Changing a minibinder against a CcdB family protein

Target, a CcdB family protein from Pseudomonadota: MPQYDVYANSDLRTRNLIPYLIDLQADFMDDLETRLVAPLVPSGRRETPLPRLHPVVEIEGKRHHIVMQEMAAVPRQALSGRPVANLSDRSYEITAAIDFLVTGI

Starting binder, 83 residues: SLRERILERARELKEEGYLYAADPEDFDPDFDNEEAIEVRPFRYRDENGDLQLAATVYFYDYDPETGEQLDLLGMIMLPLPLN

Modelled complex:
Amino acid sequence: MPQYDVYANSDLRTRNLIPYLIDLQADFMDDLETRLVAPLVPSGRRETPLPRLHPVVEIEGKRHHIVMQEMAAVPRQALSGRPVANLSDRSYEITAAIDFLVTGI
Amino acid sequence: SLRERILERARELKEEGYLYAADPEDFDPDFDNEEAIEVRPFRYRDENGDLQLAATVYFYDYDPETGEQLDLLGMIMLPLPLN
Repeated sequence: MPQYDVYANSDLRTRNLIPYLIDLQADFMDDLETRLVAPLVPSGRRETPLPRLHPVVEIEGKRHHIVMQEMAAVPRQALSGRPVANLSDRSYEITAAIDFLVTGI
Repeated sequence: SLRERILERARELKEEGYLYAADPEDFDPDFDNEEAIEVRPFRYRDENGDLQLAATVYFYDYDPETGEQLDLLGMIMLPLPLN
């Protein structure tokens, strides 16, 4: 499972607000039973008040925020089906948000 | 309380248009319905090394017959000044 693959959220209870999840797990950890993900939320009319934590990306023609502080481990099976995108071309910005969350730098 | 401060600020940000929802025009969260609101505060250090407070506020559909939070309907993300 490539890092930065974006999947449609399969959870019916949350997918109306959180249509996508991004896989943040490094490729060498592909044997784990879980994946570290962050939610993608459609952008509202205004920019996030926390822009360093919430990179803006375009998924299927619409702007979304990656809500990095809400990252969580999910079972591998929650990331089923084909990914809809891969954001490796935004890896610097995504990694900077993770570093900011984890280290404060 | 910290929860009350967070919800007060979230109310202001909702009025400023910061509510994330599938259909923001059809969703008006009831801030008095405590069973339907989850508040997740967190801290981070800014670029100056100073601790900052922030929060994510989630709004759920709530089933009063089961007492269960159901679908996630909306969200507000906010910074809070310390002091």

The target site included loops around Arg13, Arg46, Leu50, Gln69 and Val102, helical residues such as Leu17 and Leu53, and strand residues Val41 and His65. All structures and binding effects described here were computed, not measured. Each design was built on, and compared with, the best binder so far, called the template. The starting template had no reliably predicted position on the target, so its contacts were unknown.

The first design changed glutamate 25 to alanine, glutamate 68 to arginine and proline 79 to glutamine. Predicted binding stayed about level, and the template was retained. Ala25 found no lasting partner, Gln79 grazed target Pro49 and Leu50, and Arg68 lay near target Arg13, a potentially repulsive pairing.

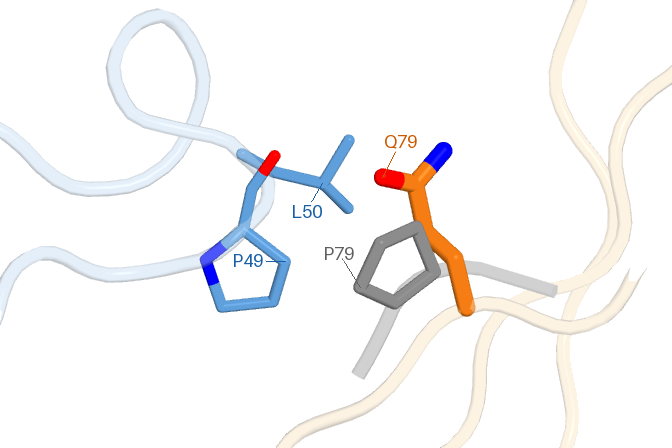
Proline 79 to glutamine with target Pro49 and Leu50; close-ups show the old side chain in gray, the new in orange and the target in blue. Dashes in these pictures mark polar contacts in a single prediction; the discussion ignores those that don't recur across predictions.

Changing tyrosine 44 to phenylalanine removed a hydroxyl from the binder's first strand. The prediction hardly moved, the binder's placement remained uncertain, and the change was dropped.

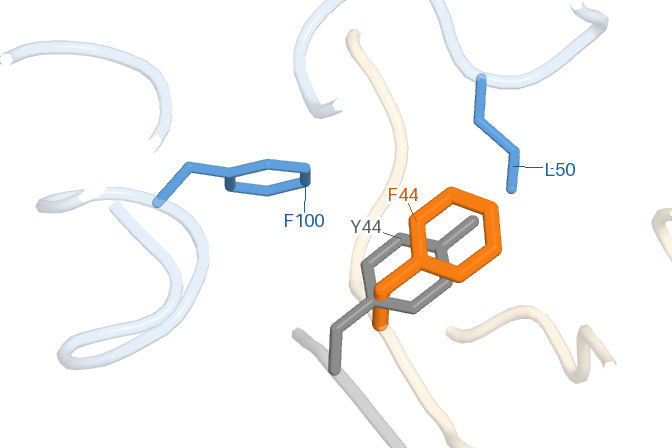
Tyrosine 44 to phenylalanine, with target Leu50 and Phe100.

Three strand changes came together: arginine 40 to alanine, aspartate 71 to leucine and methionine 75 to isoleucine. They gave a predicted loss and were discarded. No dependable complex emerged to explain it.

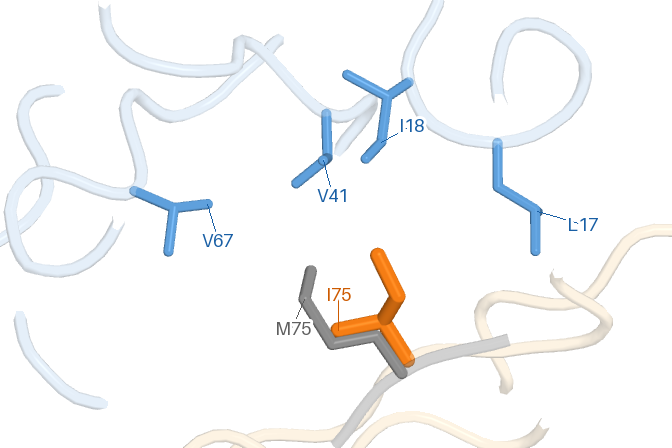
Methionine 75 to isoleucine, with target Leu17, Ile18, Val41 and Val67.

In a binder loop, leucine 72 went to proline. This design was roughly even with the template in the prediction. Pro72 rested against target Thr14 and Leu17, but was not carried forward.

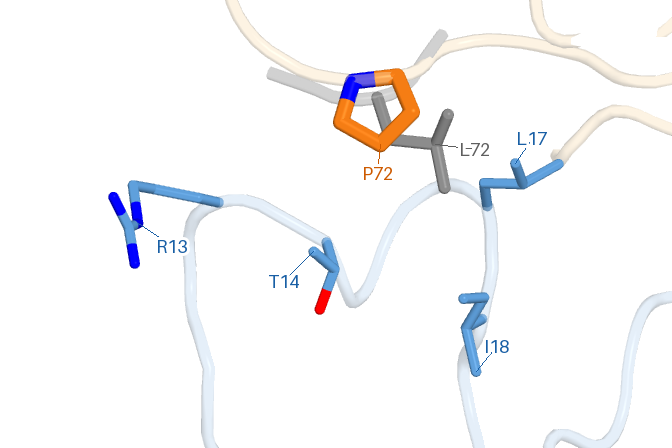
Leucine 72 to proline, with target Arg13, Thr14, Leu17 and Ile18.

Glutamate 25 to aspartate shortened an acidic loop residue. Predicted binding was essentially unchanged and the docking still unresolved, so Glu25 stayed.

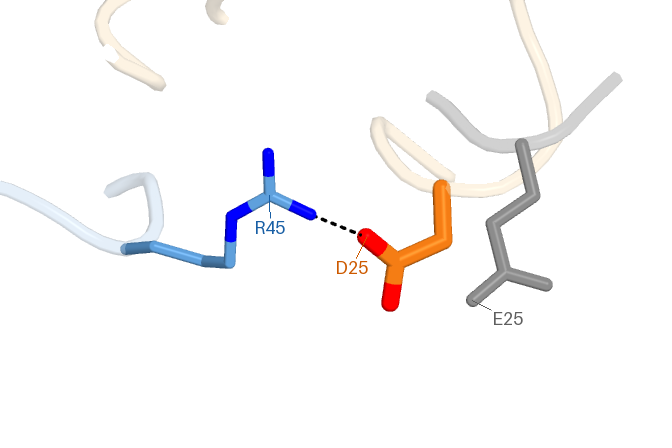
Glutamate 25 to aspartate, with target Arg45.

Leucine 72 to glutamine made that loop position polar. It too was a near tie in the prediction, without a trustworthy placement, and leucine remained.

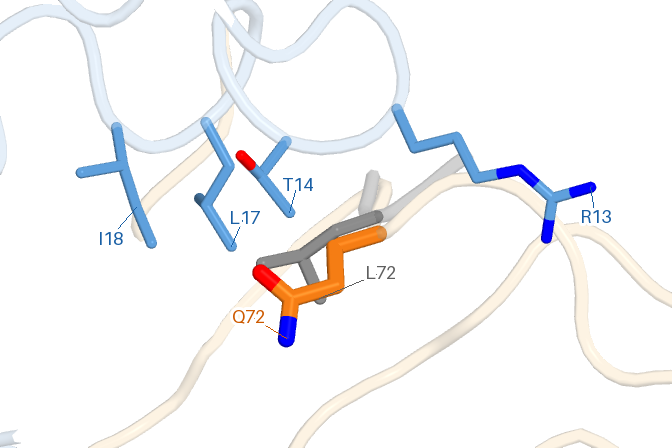
Leucine 72 to glutamine, with target Arg13, Thr14, Leu17 and Ile18.

The next design combined tyrosine 18 to isoleucine, alanine 21 to tryptophan and threonine 56 to arginine. It was a poorer predicted binder and was set aside. With its position uncertain, no particular change could be blamed.

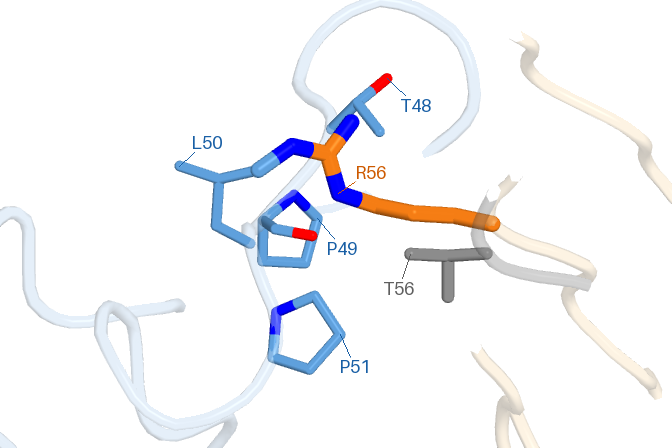
Threonine 56 to arginine, with the old binder laid onto the new pose beside target Thr48, Pro49, Leu50 and Pro51.

Glutamine 69 to arginine put a positive charge on the binder's third strand. The result was a large predicted gain, and this became the template. The binder now had a defined position, with the backbone of Arg69 hydrogen-bonded to target Arg13. A backbone bond does not require arginine, so this contact alone did not explain the gain.

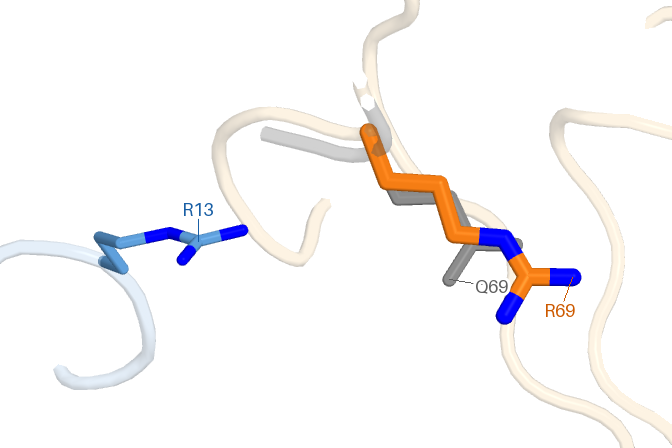
Glutamine 69 to arginine, with target Arg13.

Tyrosine 20 to phenylalanine was paired with leucine 72 to phenylalanine. Tyr20 had lain against target Val41 and His65, hydrogen-bonding to the histidine. Leu72 had touched target Thr14 and Leu17 and shared a backbone hydrogen bond with target Arg13. The design came out far behind in the prediction, lost its defined position and was dropped. The missing hydroxyl, the added bulk at 72, or both could have been responsible.

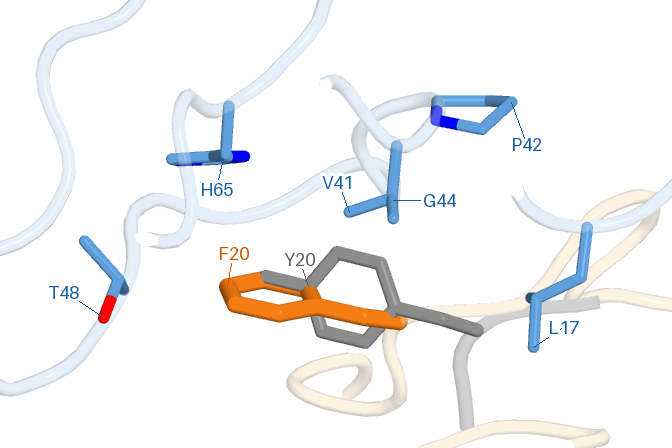
Tyrosine 20 to phenylalanine, with target Leu17, Val41, Pro42, Gly44, Thr48 and His65.

Leucine 72 to lysine altered the same contact with target Arg13, Thr14 and Leu17. A predicted loss followed, and leucine stayed. Lys72 kept those contacts and binder Tyr58 reached target Leu17, but binder Tyr20 lost its bond to target His65. A positive charge may have suited this partly greasy patch beside an arginine less well.

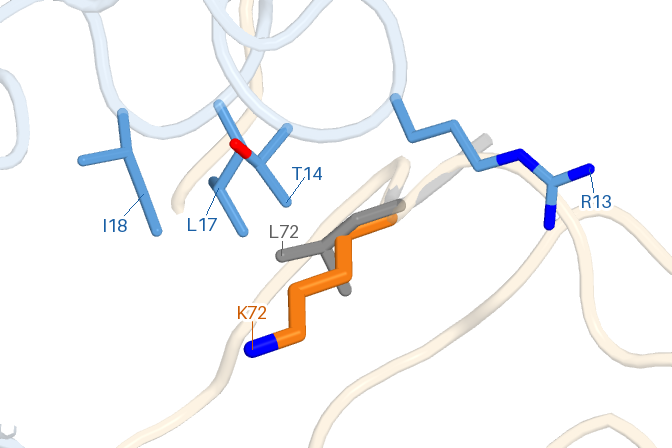
Leucine 72 to lysine, with target Arg13, Thr14, Leu17 and Ile18.

Tyrosine 20 to aspartate replaced the ring lying against target Val41 and His65. This was a better predicted binder and became the template. Asp20 still touched Val41 and bonded to His65, and added a hydrogen bond to the backbone of target Gly44. A short hydrogen-bond acceptor plausibly fitted these polar groups better. Elsewhere, binder Gly17 gained a backbone bond with target Arg46, and binder Tyr58 and Met75 met target Leu17 and Val67, respectively. Binder Ala22 and Thr56 lost their packing against target Asn16 and Glu70.

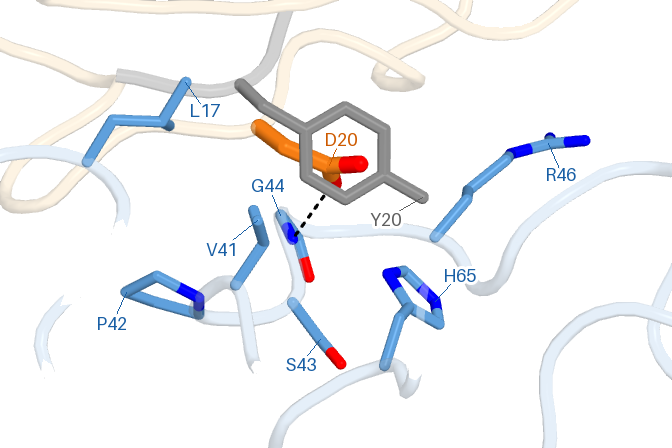
Tyrosine 20 to aspartate, with target Leu17, Val41, Pro42, Ser43, Gly44, Arg46 and His65.

Phenylalanine 42 to histidine came with glutamate 47 to threonine. Phe42 had nestled against target Leu53, Gln69 and Leu101, and Glu47 against target Arg52. The pair brought a large predicted loss and was rejected. The binder could no longer be placed reliably. A more polar ring among leucines was a plausible cause, as was removing an acid beside an arginine; the design did not separate them.

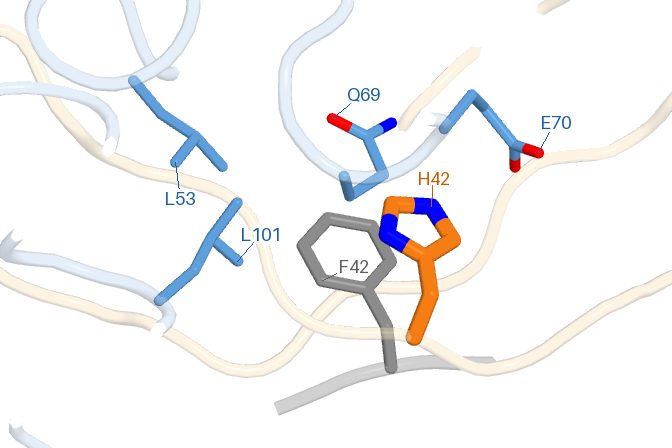
Phenylalanine 42 to histidine, with the variant laid onto the earlier design's pose beside target Leu53, Gln69, Glu70 and Leu101.

Methionine 77 to aspartate changed a fourth-strand residue that touched target His54. It came out ahead in the prediction and was kept. Asp77 preserved that contact and hydrogen-bonded to target Gln69, while binder Pro79 settled against target Leu50. The carboxylate probably gave the glutamine's amide a better partner than methionine could.

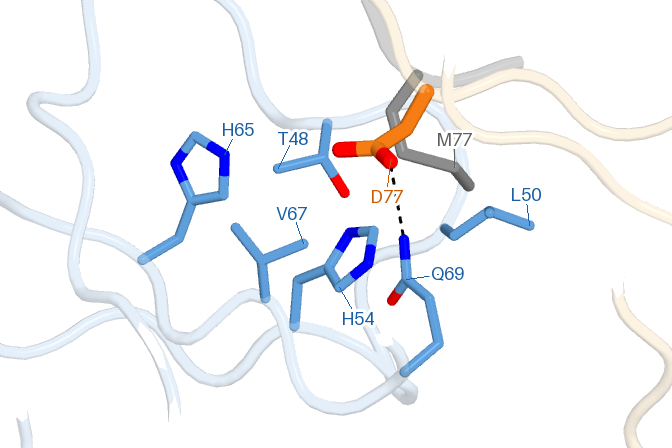
Methionine 77 to aspartate, with target Thr48, Leu50, His54, His65, Val67 and Gln69.

Arginine 43 to glutamate accompanied leucine 78 to valine. The old residues had only brushed target Leu101 and Leu50, respectively. Together the changes made a predicted gain, and both entered the template. Glu43 still skimmed Leu101, and Val78 had no persistent contact. However, binder Thr56 now hydrogen-bonded to target Glu70 and binder Asp77 touched target Pro49, suggesting an indirect benefit that could not be assigned to either change.

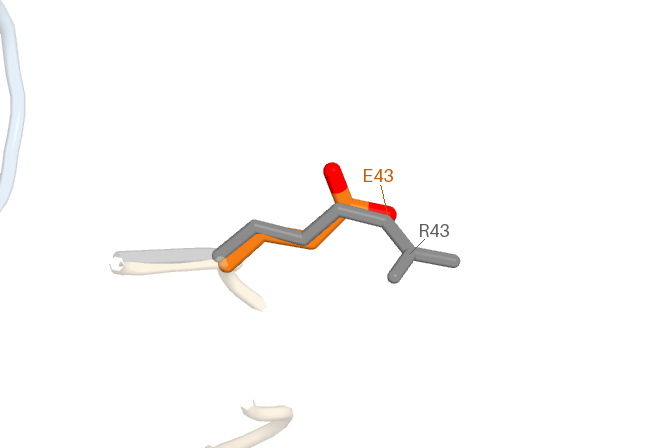
Arginine 43 to glutamate, with no target residue near enough to be drawn.

Another design changed leucine 19 to phenylalanine, alanine 54 to glycine and tyrosine 58 to leucine. Leu19 had grazed target Gly44, and Ala54 target Leu50. Tyr58 had leaned on target Leu17 and Glu70, hydrogen-bonding to the latter. The design came out ahead in the prediction, and all three changes were kept. None of the new residues held a consistent target contact. Instead, binder Ala22 met target Leu17, binder Phe42 reached target Leu50, and the backbone bond to target Arg46 passed from binder Gly17 to Glu16. Binder Tyr18 left target Thr48, and binder Asp20 lost its bond to target Gly44. Smaller residues at 54 and 58 may have let the binder reseat, though no change was isolated.

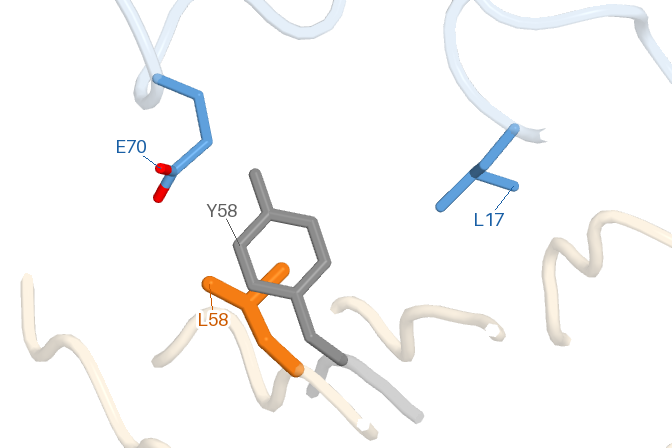
Tyrosine 58 to leucine, with target Leu17 and Glu70.

Leucine 72 to alanine trimmed the residue beside target Arg13, Thr14 and Leu17. It was a poorer predicted binder and was not kept. Ala72 retained the local contacts and binder Met75 reached target Ile18, but binder Glu43 lost a backbone bond with target Val102. Leucine probably covered the patch more fully than a methyl group could.

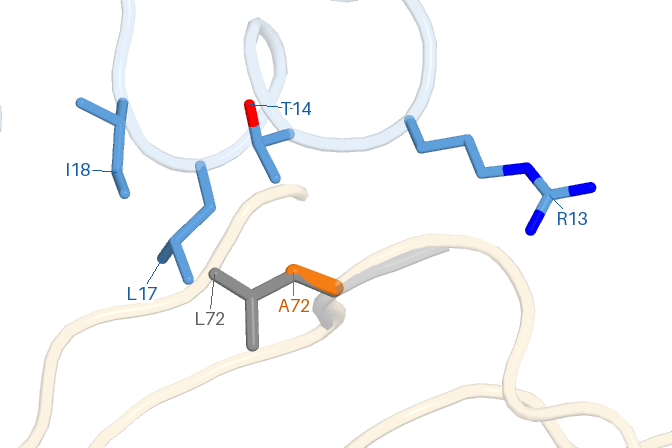
Leucine 72 to alanine, with target Arg13, Thr14, Leu17 and Ile18.

The best design overall carried Phe19, Asp20, Glu43, Gly54, Leu58, Arg69, Asp77 and Val78. It came out far ahead of the start in the prediction, with a confidently modelled interface.

Final binder: SLRERILERARELKEEGYFDAADPEDFDPDFDNEEAIEVRPFEYRDENGDLQLGATVLFYDYDPETGERLDLLGMIDVPLPLN

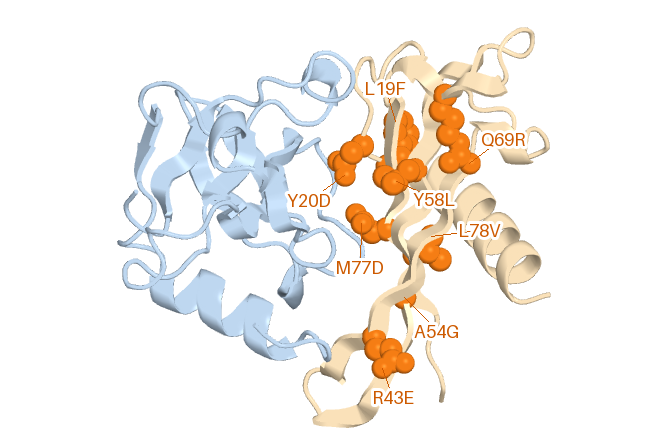
The final complex, with the target pale blue, the binder pale orange and side chains that differ from the start as orange spheres.

Against this target, the predictions favored nonpolar side chains on the exposed leucines: binder Phe42 and Tyr44 on target Leu50 and Leu53, with binder Pro79 also on Leu50, and binder Ala22, Leu72 and Met75 on target Leu17. They favored short acids at binder positions 20 and 77, bonding to target His65 and Gln69, and arginine at binder position 69, whose large effect remained unexplained.

The final model also paired opposite charges, binder Arg40 with target Glu70 and binder Glu68 with target Arg13. Binder Tyr18 hydrogen-bonded to target Arg46, and binder Thr56 to target Gln69 and Glu70. The binder's backbone held target Arg46 through position 16, target Arg13 through 69 and 72, and target Val102 and Phe100 through 43 and 45.

Once the binder had a defined position, the predictions disfavored lysine or alanine at its position 72. They strongly disfavored phenylalanine at both 20 and 72, and histidine 42 with threonine 47, although those warnings applied only to the pairs.